The nanobody in this study covers a mostly helical patch of VC_1508, a nucleotide-binding protein from Vibrio cholerae serotype O1. The patch takes in the exposed face of one helix, the loop that follows it, and the edges of a nearby strand and a second helix.

Target sequence: MPSFDIVSEIDAVELRNAVENSTRELASRFDFRNVDASFELKEETVKLAAEDDFQLGQMMDILRGNLAKRGVDARAMKAKDSVHIGKNWYKEAEFKQGLEALLAKKIVKLIKDAKIKVQASIQGDKVRVTGKKRDDLQEVMAMLREANLEQPLQYNNFRE

Starting nanobody: QVQLQESGGGLVQAGGSLRLSCAASGSTSSIETMGWYRQAPGKQRELVAVIGDDNTILADSVKGRFTISRDNAKNTVYLQMDSLRPEDTAVYYCNAATFGEYDLDYWGQGTQVTVSS

Co-folded model of the target and the binder:
């Protein structure tokens, strides 16, 4: 039977590229002249450092812009509150890899409530959708693209 | 198009110093930043240093040991590497970047730095 997977995946290469571009942009900014500021990517977490909280806000704007240029959806990002430690301020932006359990359940319920002739099952950090007709699978994707969900979705592993 | 040529790499004992150079040629007037990245075998590329007009950004791992500078008349960026450690061993790549309607990066071919104990 035709099937596909609903996932929420971060492209690690594009995330790294976005952080590298953000650092280069920071270095070109006149308003960060002589400011101790940096981006650091560790796994799926971006650590921001600056001299005050306002500067962290500006750096978040730089990061969001470069994420968009690289096609990394900002809904995947969860920014934590800023903290003041010593002379500097710090902020972490975590990037969500995989569907969170509550969102996966919400997606299955949305599919069921829409009464589209498909079966949806949670499989770890993804949802598998199976149906007889490709049009029904396309209808599921169209519905989910219009939903204002908490994580970005991608659709892959298409099978006949 | 911008071409970048690195030089100054080599073998050095721990605690020693090296100075890397990167000369830019071609359409250099659009370059806004130049910098250095490094990649050790089996590891991801990481930032070492970036310099804009007046701004410098150094990786935490090299602060206090490395200095980045530029000579605008020669379109050349330098990386002074002092107090070298074996973990600084990597291929060092020069980068030049432009920002505008769309961003462009240019990369050199790399120069090997090997720090022996």
């Amino acid at each position: 039977m035709p099937s596909f997977d609903i996932v929420s995946e971060i492209d690690a290469v594009e995330l790294r590229n976005a952080v590298e571009n953000s650092t280069r942009e920071l270095a070109s900014r006149f308003d960060f002249r002589n400011v101790d500021a940096s981006f650091e990517l560790k796994e799926e977490t971006v650590k921001l450092a600056a001299e005050d909280d306002f500067q962290l806000g500006q750096m978040m704007d730089i990061l969001r812009g470069n994420l968009a240029k690289r096609g990394v959806d900002a809904r995947a990002m969860k920014a934590k509150d800023s903290v003041h430690i010593g002379k500097n301020w710090y902020k972490e932006a975590e990037f969500k890899q995989g569907l969170e359990a509550l969102l996966a359940k919400k997606i299955v319920k949305l599919i069921k409530d829409a009464k589209i002739k498909v079966q949806a099952s949670i499989q770890g950090d993804k949802v598998r959708v199976t149906g007889k007709k490709r049009d029904d699978l396309q209808e599921v994707m169209a519905m989910l693209r219009e939903a204002n969900l908490e994580q970005p979705l991608q659709y892959n592993n298409f099978r006949e | 198009q911008v071409q970048l040529q690195e030089s100054g790499g080599g073998l050095v004992q721990a605690g020693g110093s090296l100075r890397l150079s990167c000369a830019a040629s071609g359409s250099t007037s659009s370059i806004e930043t130049m910098g250095w990245y490094r990649q050790a075998p089996g590891k991801q590329r990481e930032l070492v240093a970036v310099i804009g007009d007046d701004n410098t950004i150094l990786a935490d791992s090299v602060k206090g040991r490395f200095t980045i500078s530029r000579d605008n008349a020669k379109n050349t960026v330098y990386l002074q590497m002092d107090s070298l450690r074996p973990e600084d061993t990597a291929v060092y790549y020069c980068n030049a970047a432009t920002f505008g309607e769309y961003d462009l990066d240019y990369w050199g071919q790399g120069t090997q730095v090997t720090v022996s104990s």

Every structure and binding effect here is computed, and nothing has been measured. At the start, the nanobody's CDR2 loop lies against target A27 and the loop beyond it, while CDR3 meets target R24, E25, S28 and K69. Each candidate makes one or two substitutions in the working design, the best nanobody so far.

## Candidate 1: G52V

With G52V in CDR2, predicted affinity falls sharply. The original glycine only grazes target A27, and the valine version has no reliable binding pose. Glycine needs little room and allows unusual backbone angles, so a branched side chain may crowd the helix or distort CDR2.

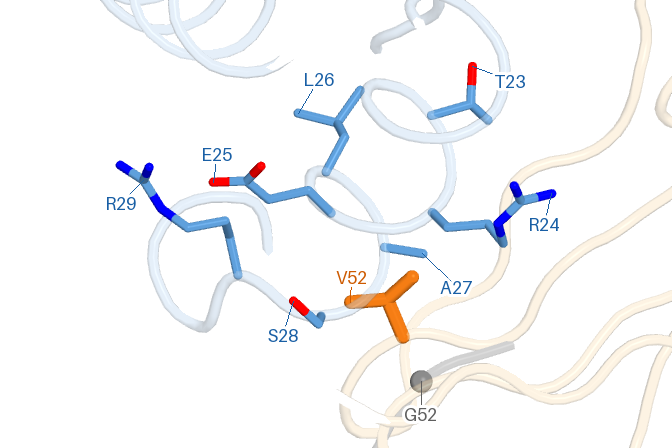
G52V overlaid on the earlier pose, with the old residue in gray, the new one in orange and target residues T23 to R29 in blue. Only one of the repeated predictions is pictured each time, with dashes for its possible hydrogen bonds; only those that persist from model to model count as bonds in the text.

## Candidate 2: D54V + N55R

The CDR2 pair D54V + N55R ranks about the same, so the working design stays. Valine gives up the aspartate's salt bridge to target R33, but packs along target A27 to F30 and R33 and forms a backbone hydrogen bond with A27. At binder position 55, hydrogen bonds to the target backbone move from A27 and R29 to V35 and A37. These gains and losses may roughly cancel.

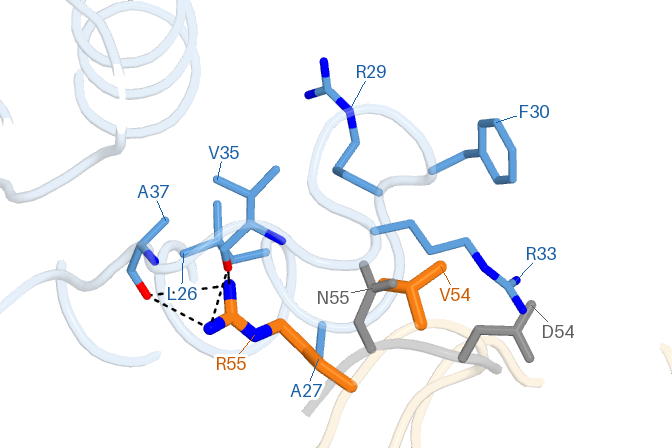
D54V + N55R with target A27, R29, F30, R33, V35 and A37.

## Candidate 3: T33D

T33D, in CDR1, is predicted to destabilize the complex greatly. The threonine rests on target A27 and S28, whereas the aspartate variant cannot be placed with confidence. Neither target residue offers a positive charge, so burying a carboxylate there is probably costly.

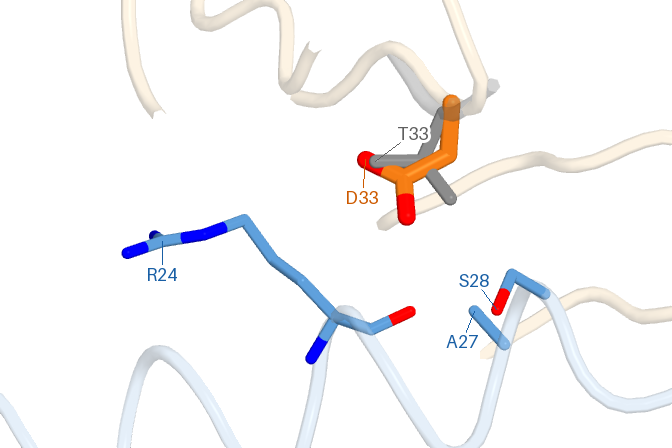
T33D overlaid on the earlier pose, beside target R24, A27 and S28.

## Candidate 4: G52H

G52H ranks far worse. The glycine's light touch on target A27 gives way to an uncertain pose, perhaps because a histidine ring cannot fit between CDR2 and the helix.

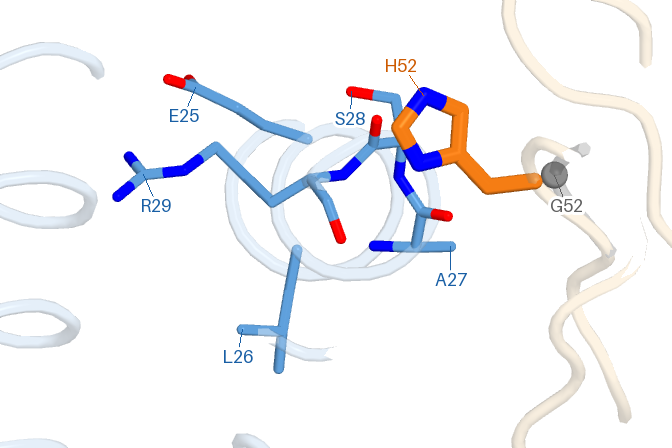
G52H overlaid on the earlier pose, with target E25 to R29.

## Candidate 5: G52M

Predicted affinity drops steeply with G52M. Methionine is unbranched and flexible, yet it too yields no dependable pose. That suggests flexibility cannot make up for added bulk beside target A27.

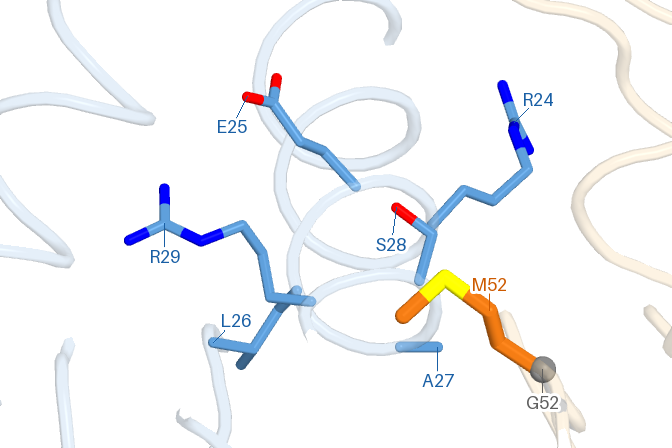
G52M overlaid on the earlier pose, with target R24 to R29.

## Candidate 6: N55D

N55D, in CDR2, ranks much worse. The asparagine hydrogen bonds to the backbone of target A27 and R29, and no convincing pose survives its replacement. Aspartate has nearly the same shape, but its charged side chain cannot donate hydrogen bonds, which likely makes it a poor partner for backbone carbonyls.

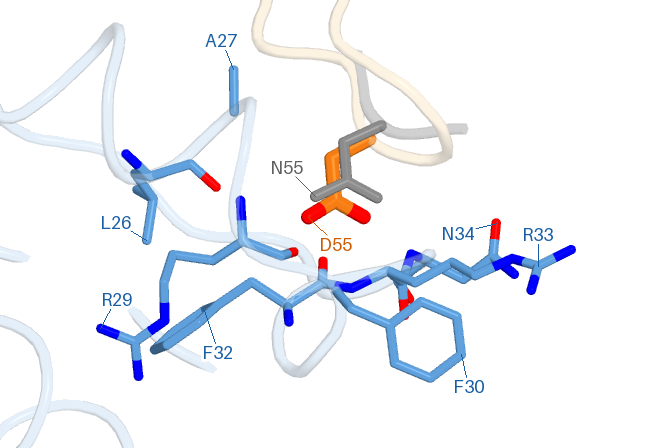
N55D overlaid on the earlier pose, near target A27, R29, F32 and R33.

## Candidate 7: D54S

With D54S, predicted affinity rises, and this becomes the working design. Serine trades the salt bridge with target R33 for a hydrogen bond to the backbone of target R29, while still touching R33. In the binder framework, Y37 and L47 gain packing against target R24, and R45 loses its salt bridge to target E20. A small neutral side chain seems to suit this target loop better than an acid, even one with a charged partner.

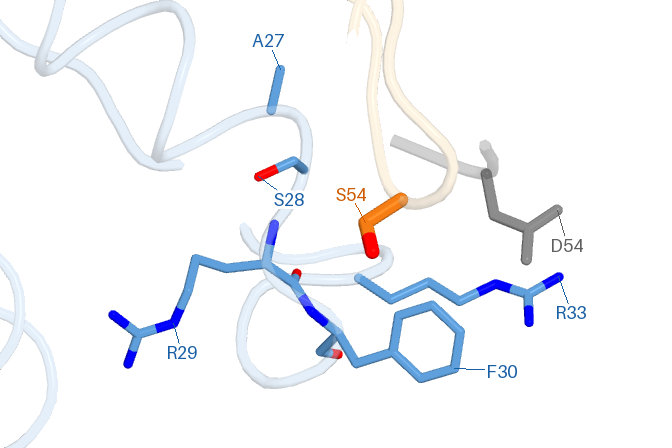
D54S with target A27 to F30 and R33.

## Candidate 8: G52W + E101W

G52W + E101W leaves predicted affinity about level and is not carried forward. The nanobody takes a different pose: in place of glycine's brush with target A27, W52 lies against target K106, L149 and E150 and hydrogen bonds to E150. In CDR3, E101 only skims target K69, and W101 finds no steady partner. The tie therefore does not show that tryptophan fits the original site.

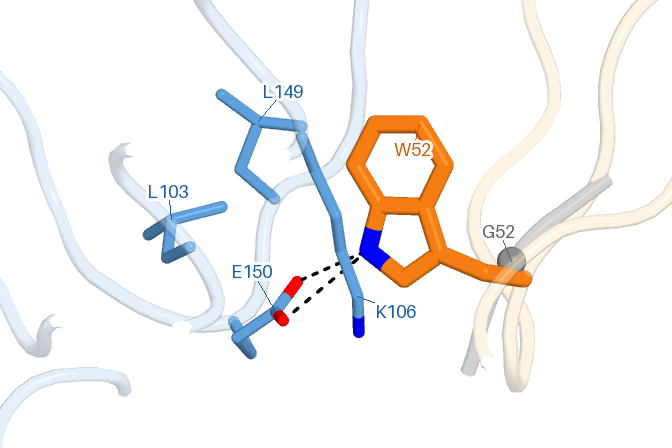
G52W with target L103, K106, L149 and E150, the old binder overlaid on the new pose.

## Candidate 9: V50I

V50I, in CDR2, is predicted to destabilize the complex severely. Valine sits against target R24 and A27, and with isoleucine the pose becomes unreliable. The difference is a single methylene group, which suggests a very tight fit.

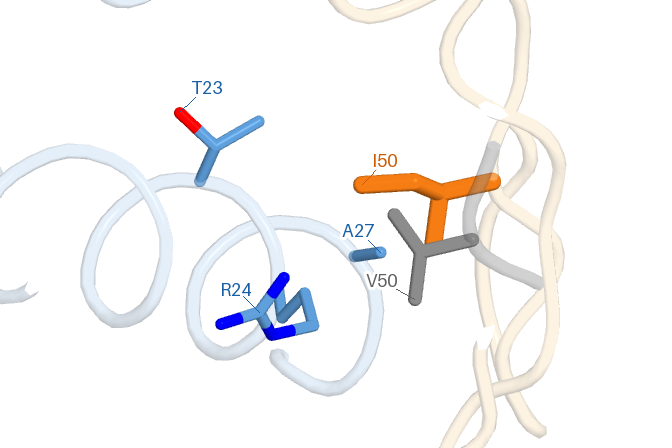
V50I with target T23, R24 and A27.

## Candidate 10: N55M + G100W

N55M + G100W ranks far worse. In the working design, N55 hydrogen bonds to the backbone of target A27 and F32, and the backbone of CDR3's G100 bonds to target K69. The variant has no trustworthy pose. Losing the polar amide, adding a bulky ring, or both could be responsible.

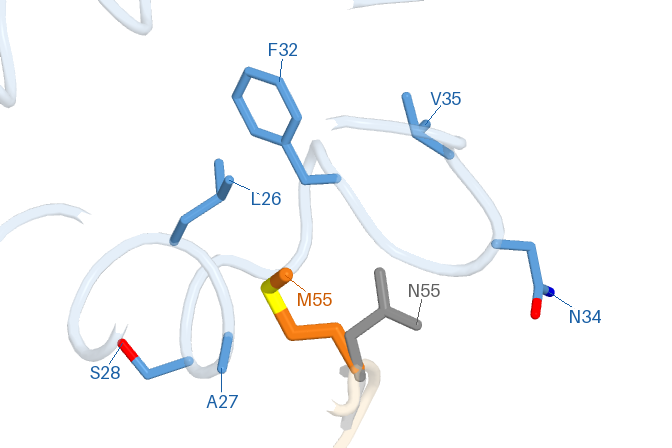
N55M overlaid on the earlier pose, near target A27, F32 and V35.

## Candidate 11: I57F + F99L

I57F + F99L is predicted to stabilize the complex, and both substitutions join the working design. In CDR2, phenylalanine covers the same target residues as isoleucine: T23, L26 and A27. In CDR3, leucine keeps the contact with target R24 but loses E25. The broader ring at 57 may cover its largely nonpolar patch better, though neither substitution is tested alone.

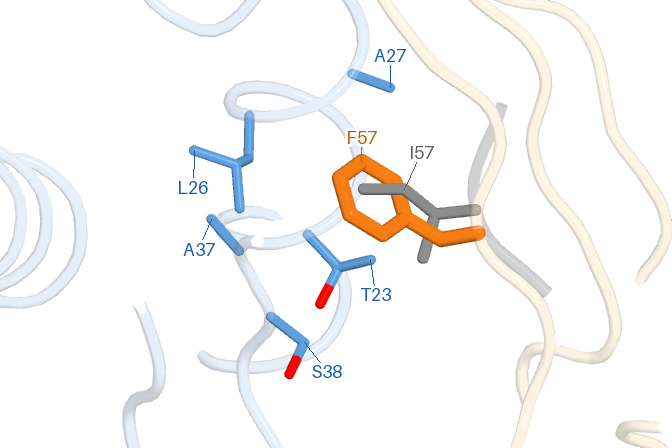
I57F with target T23, L26, A27, A37 and S38.

## Candidate 12: S54E + N55R

Predicted affinity falls a long way with S54E + N55R. Glutamate restores a salt bridge to target R33 but loses serine's hydrogen bonds to the backbone of target R29 and F30. Arginine bonds to the backbone of target V35 and A37, where asparagine reaches F32 and V35. Since N55R is tolerated alongside valine in candidate 2, the acid at 54 is the likelier cause, although the backgrounds differ.

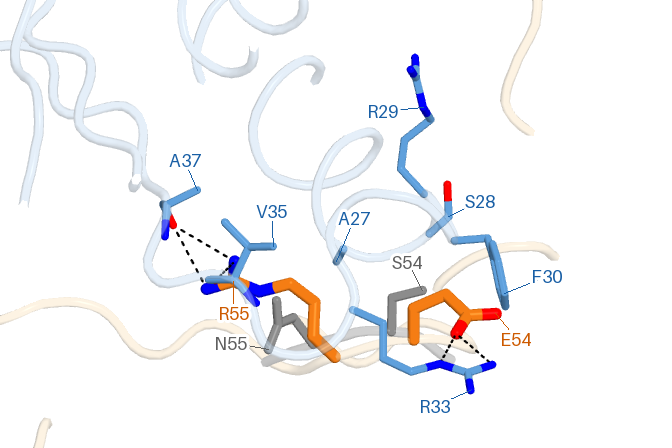
S54E + N55R with target A27 to F30, R33, V35 and A37.

## Candidate 13: G52M

Tried on the updated working design, G52M again ranks far worse. Glycine still just reaches target A27, and methionine again leaves the pose unresolved. The intervening substitutions apparently create no extra room.

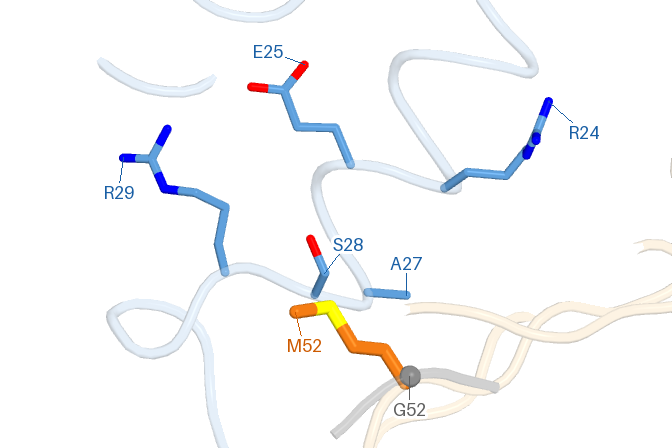
G52M overlaid on the earlier pose, near target R24, A27 and S28.

## Candidate 14: T33Q

T33Q brings a large fall in predicted affinity. The CDR1 threonine now makes only faint contact with target R24 and S28, yet the glutamine variant cannot be reliably placed. With both aspartate and neutral glutamine faring badly, threonine's compact, branched shape may be what matters.

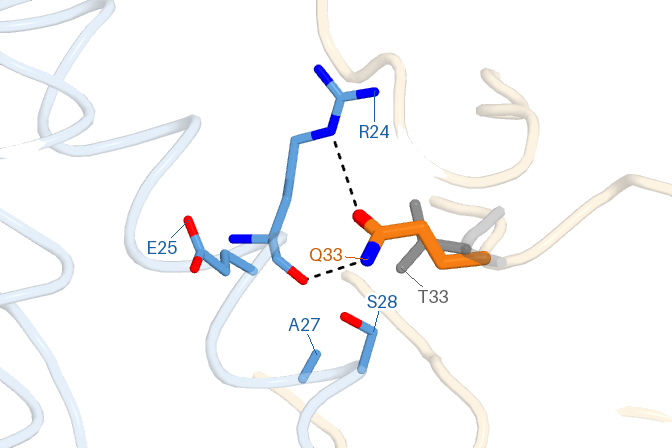
T33Q with target R24, E25, A27 and S28.

## Candidate 15: N55A + N95R

N55A + N95R is predicted to destabilize the complex strongly, and no clear pose emerges. Alanine lacks the amide that bonds to the backbone of target F32 and V35. In CDR3, arginine replaces a hydrogen bond partner of target R24 with a like charge. Either change could account for the result.

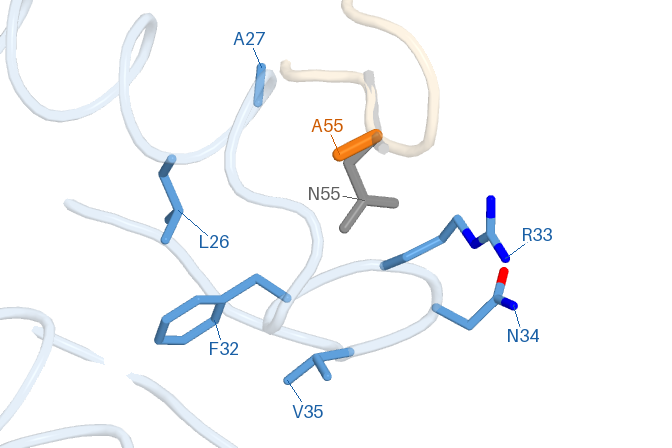
N55A overlaid on the earlier pose, near target A27 and F32 to V35.

## Candidate 16: D103E

D103E, in CDR3, makes little difference to the ranking and is not kept. Both acids form a salt bridge with target K69, whose flexible side chain can probably accommodate either length. Binder T33 and A97 gain contact with target R24, to no evident benefit.

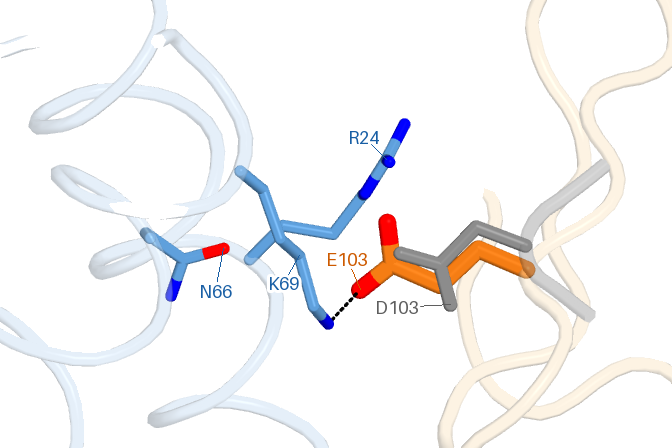
D103E with target R24, N66 and K69.

## Candidate 17: E32D

E32D, in CDR1, ranks better and enters the working design. Both acids hardly reach target S28, so the local contacts do not explain the gain. Elsewhere, binder T33 packs against target R24, binder D103 gains a salt bridge to it, and binder L99 meets target E25. Against that, binder Y37 and N95 lose hydrogen bonds to R24. The benefit may be indirect, through a small shift in how the loops sit.

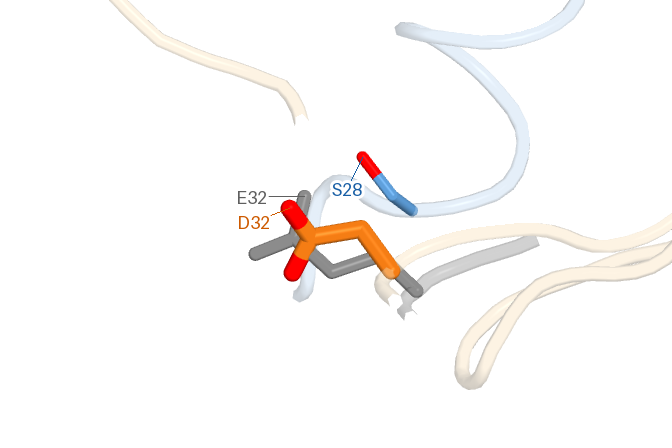
E32D with target S28.

## Candidate 18: D105K

With D105K in CDR3, predicted affinity falls heavily. Aspartate forms a salt bridge with target R24, while lysine makes no lasting target contact. Reversing the charge probably turns attraction into repulsion, and new hydrogen bonds from binder D32, T33 and Y37 do not compensate.

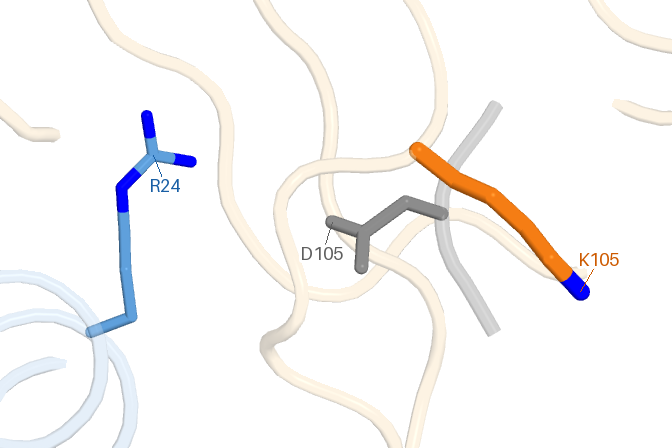
D105K with target R24.

## What this target wants

The best design carries E32D + D54S + I57F + F99L. It ranks far better than the start and has a confidently predicted interface.

Final nanobody: QVQLQESGGGLVQAGGSLRLSCAASGSTSSIDTMGWYRQAPGKQRELVAVIGDSNTFLADSVKGRFTISRDNAKNTVYLQMDSLRPEDTAVYYCNAATLGEYDLDYWGQGTQVTVSS

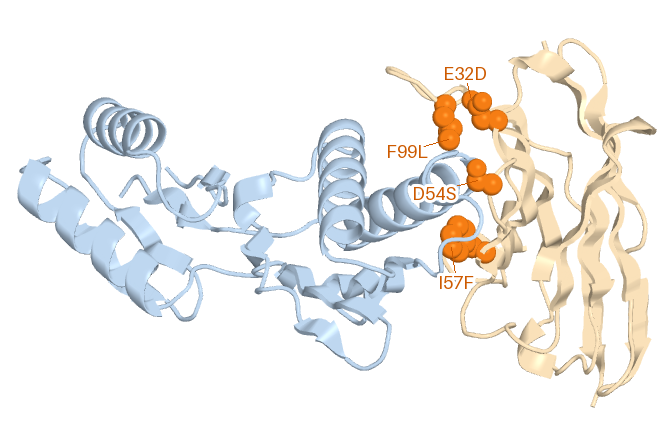
The final complex, with the target in pale blue, the binder in pale orange and the substituted side chains as orange spheres.

The predictions favor a close-fitting CDR2 around target A27 and the following loop. That means a small neutral hydrogen bonder at binder position 54, a side chain at 55 that can donate hydrogen bonds to the target backbone, and a hydrophobic residue at 57 against target T23, L26 and A27. Phenylalanine is favored there when paired with leucine at 99.

In CDR3, they favor acids facing target R24 and K69, with aspartate at binder position 105 and either acid at 103. In CDR1, aspartate ranks above glutamate at 32, for reasons that remain unclear.

The changes to avoid in this pose are added bulk at binder V50 or G52, aspartate or glutamine in place of T33, acids at 54 or 55, and a positive charge at 105. Along the target loop, a snug fit and hydrogen bonds to the backbone appear to be worth more than a salt bridge to R33.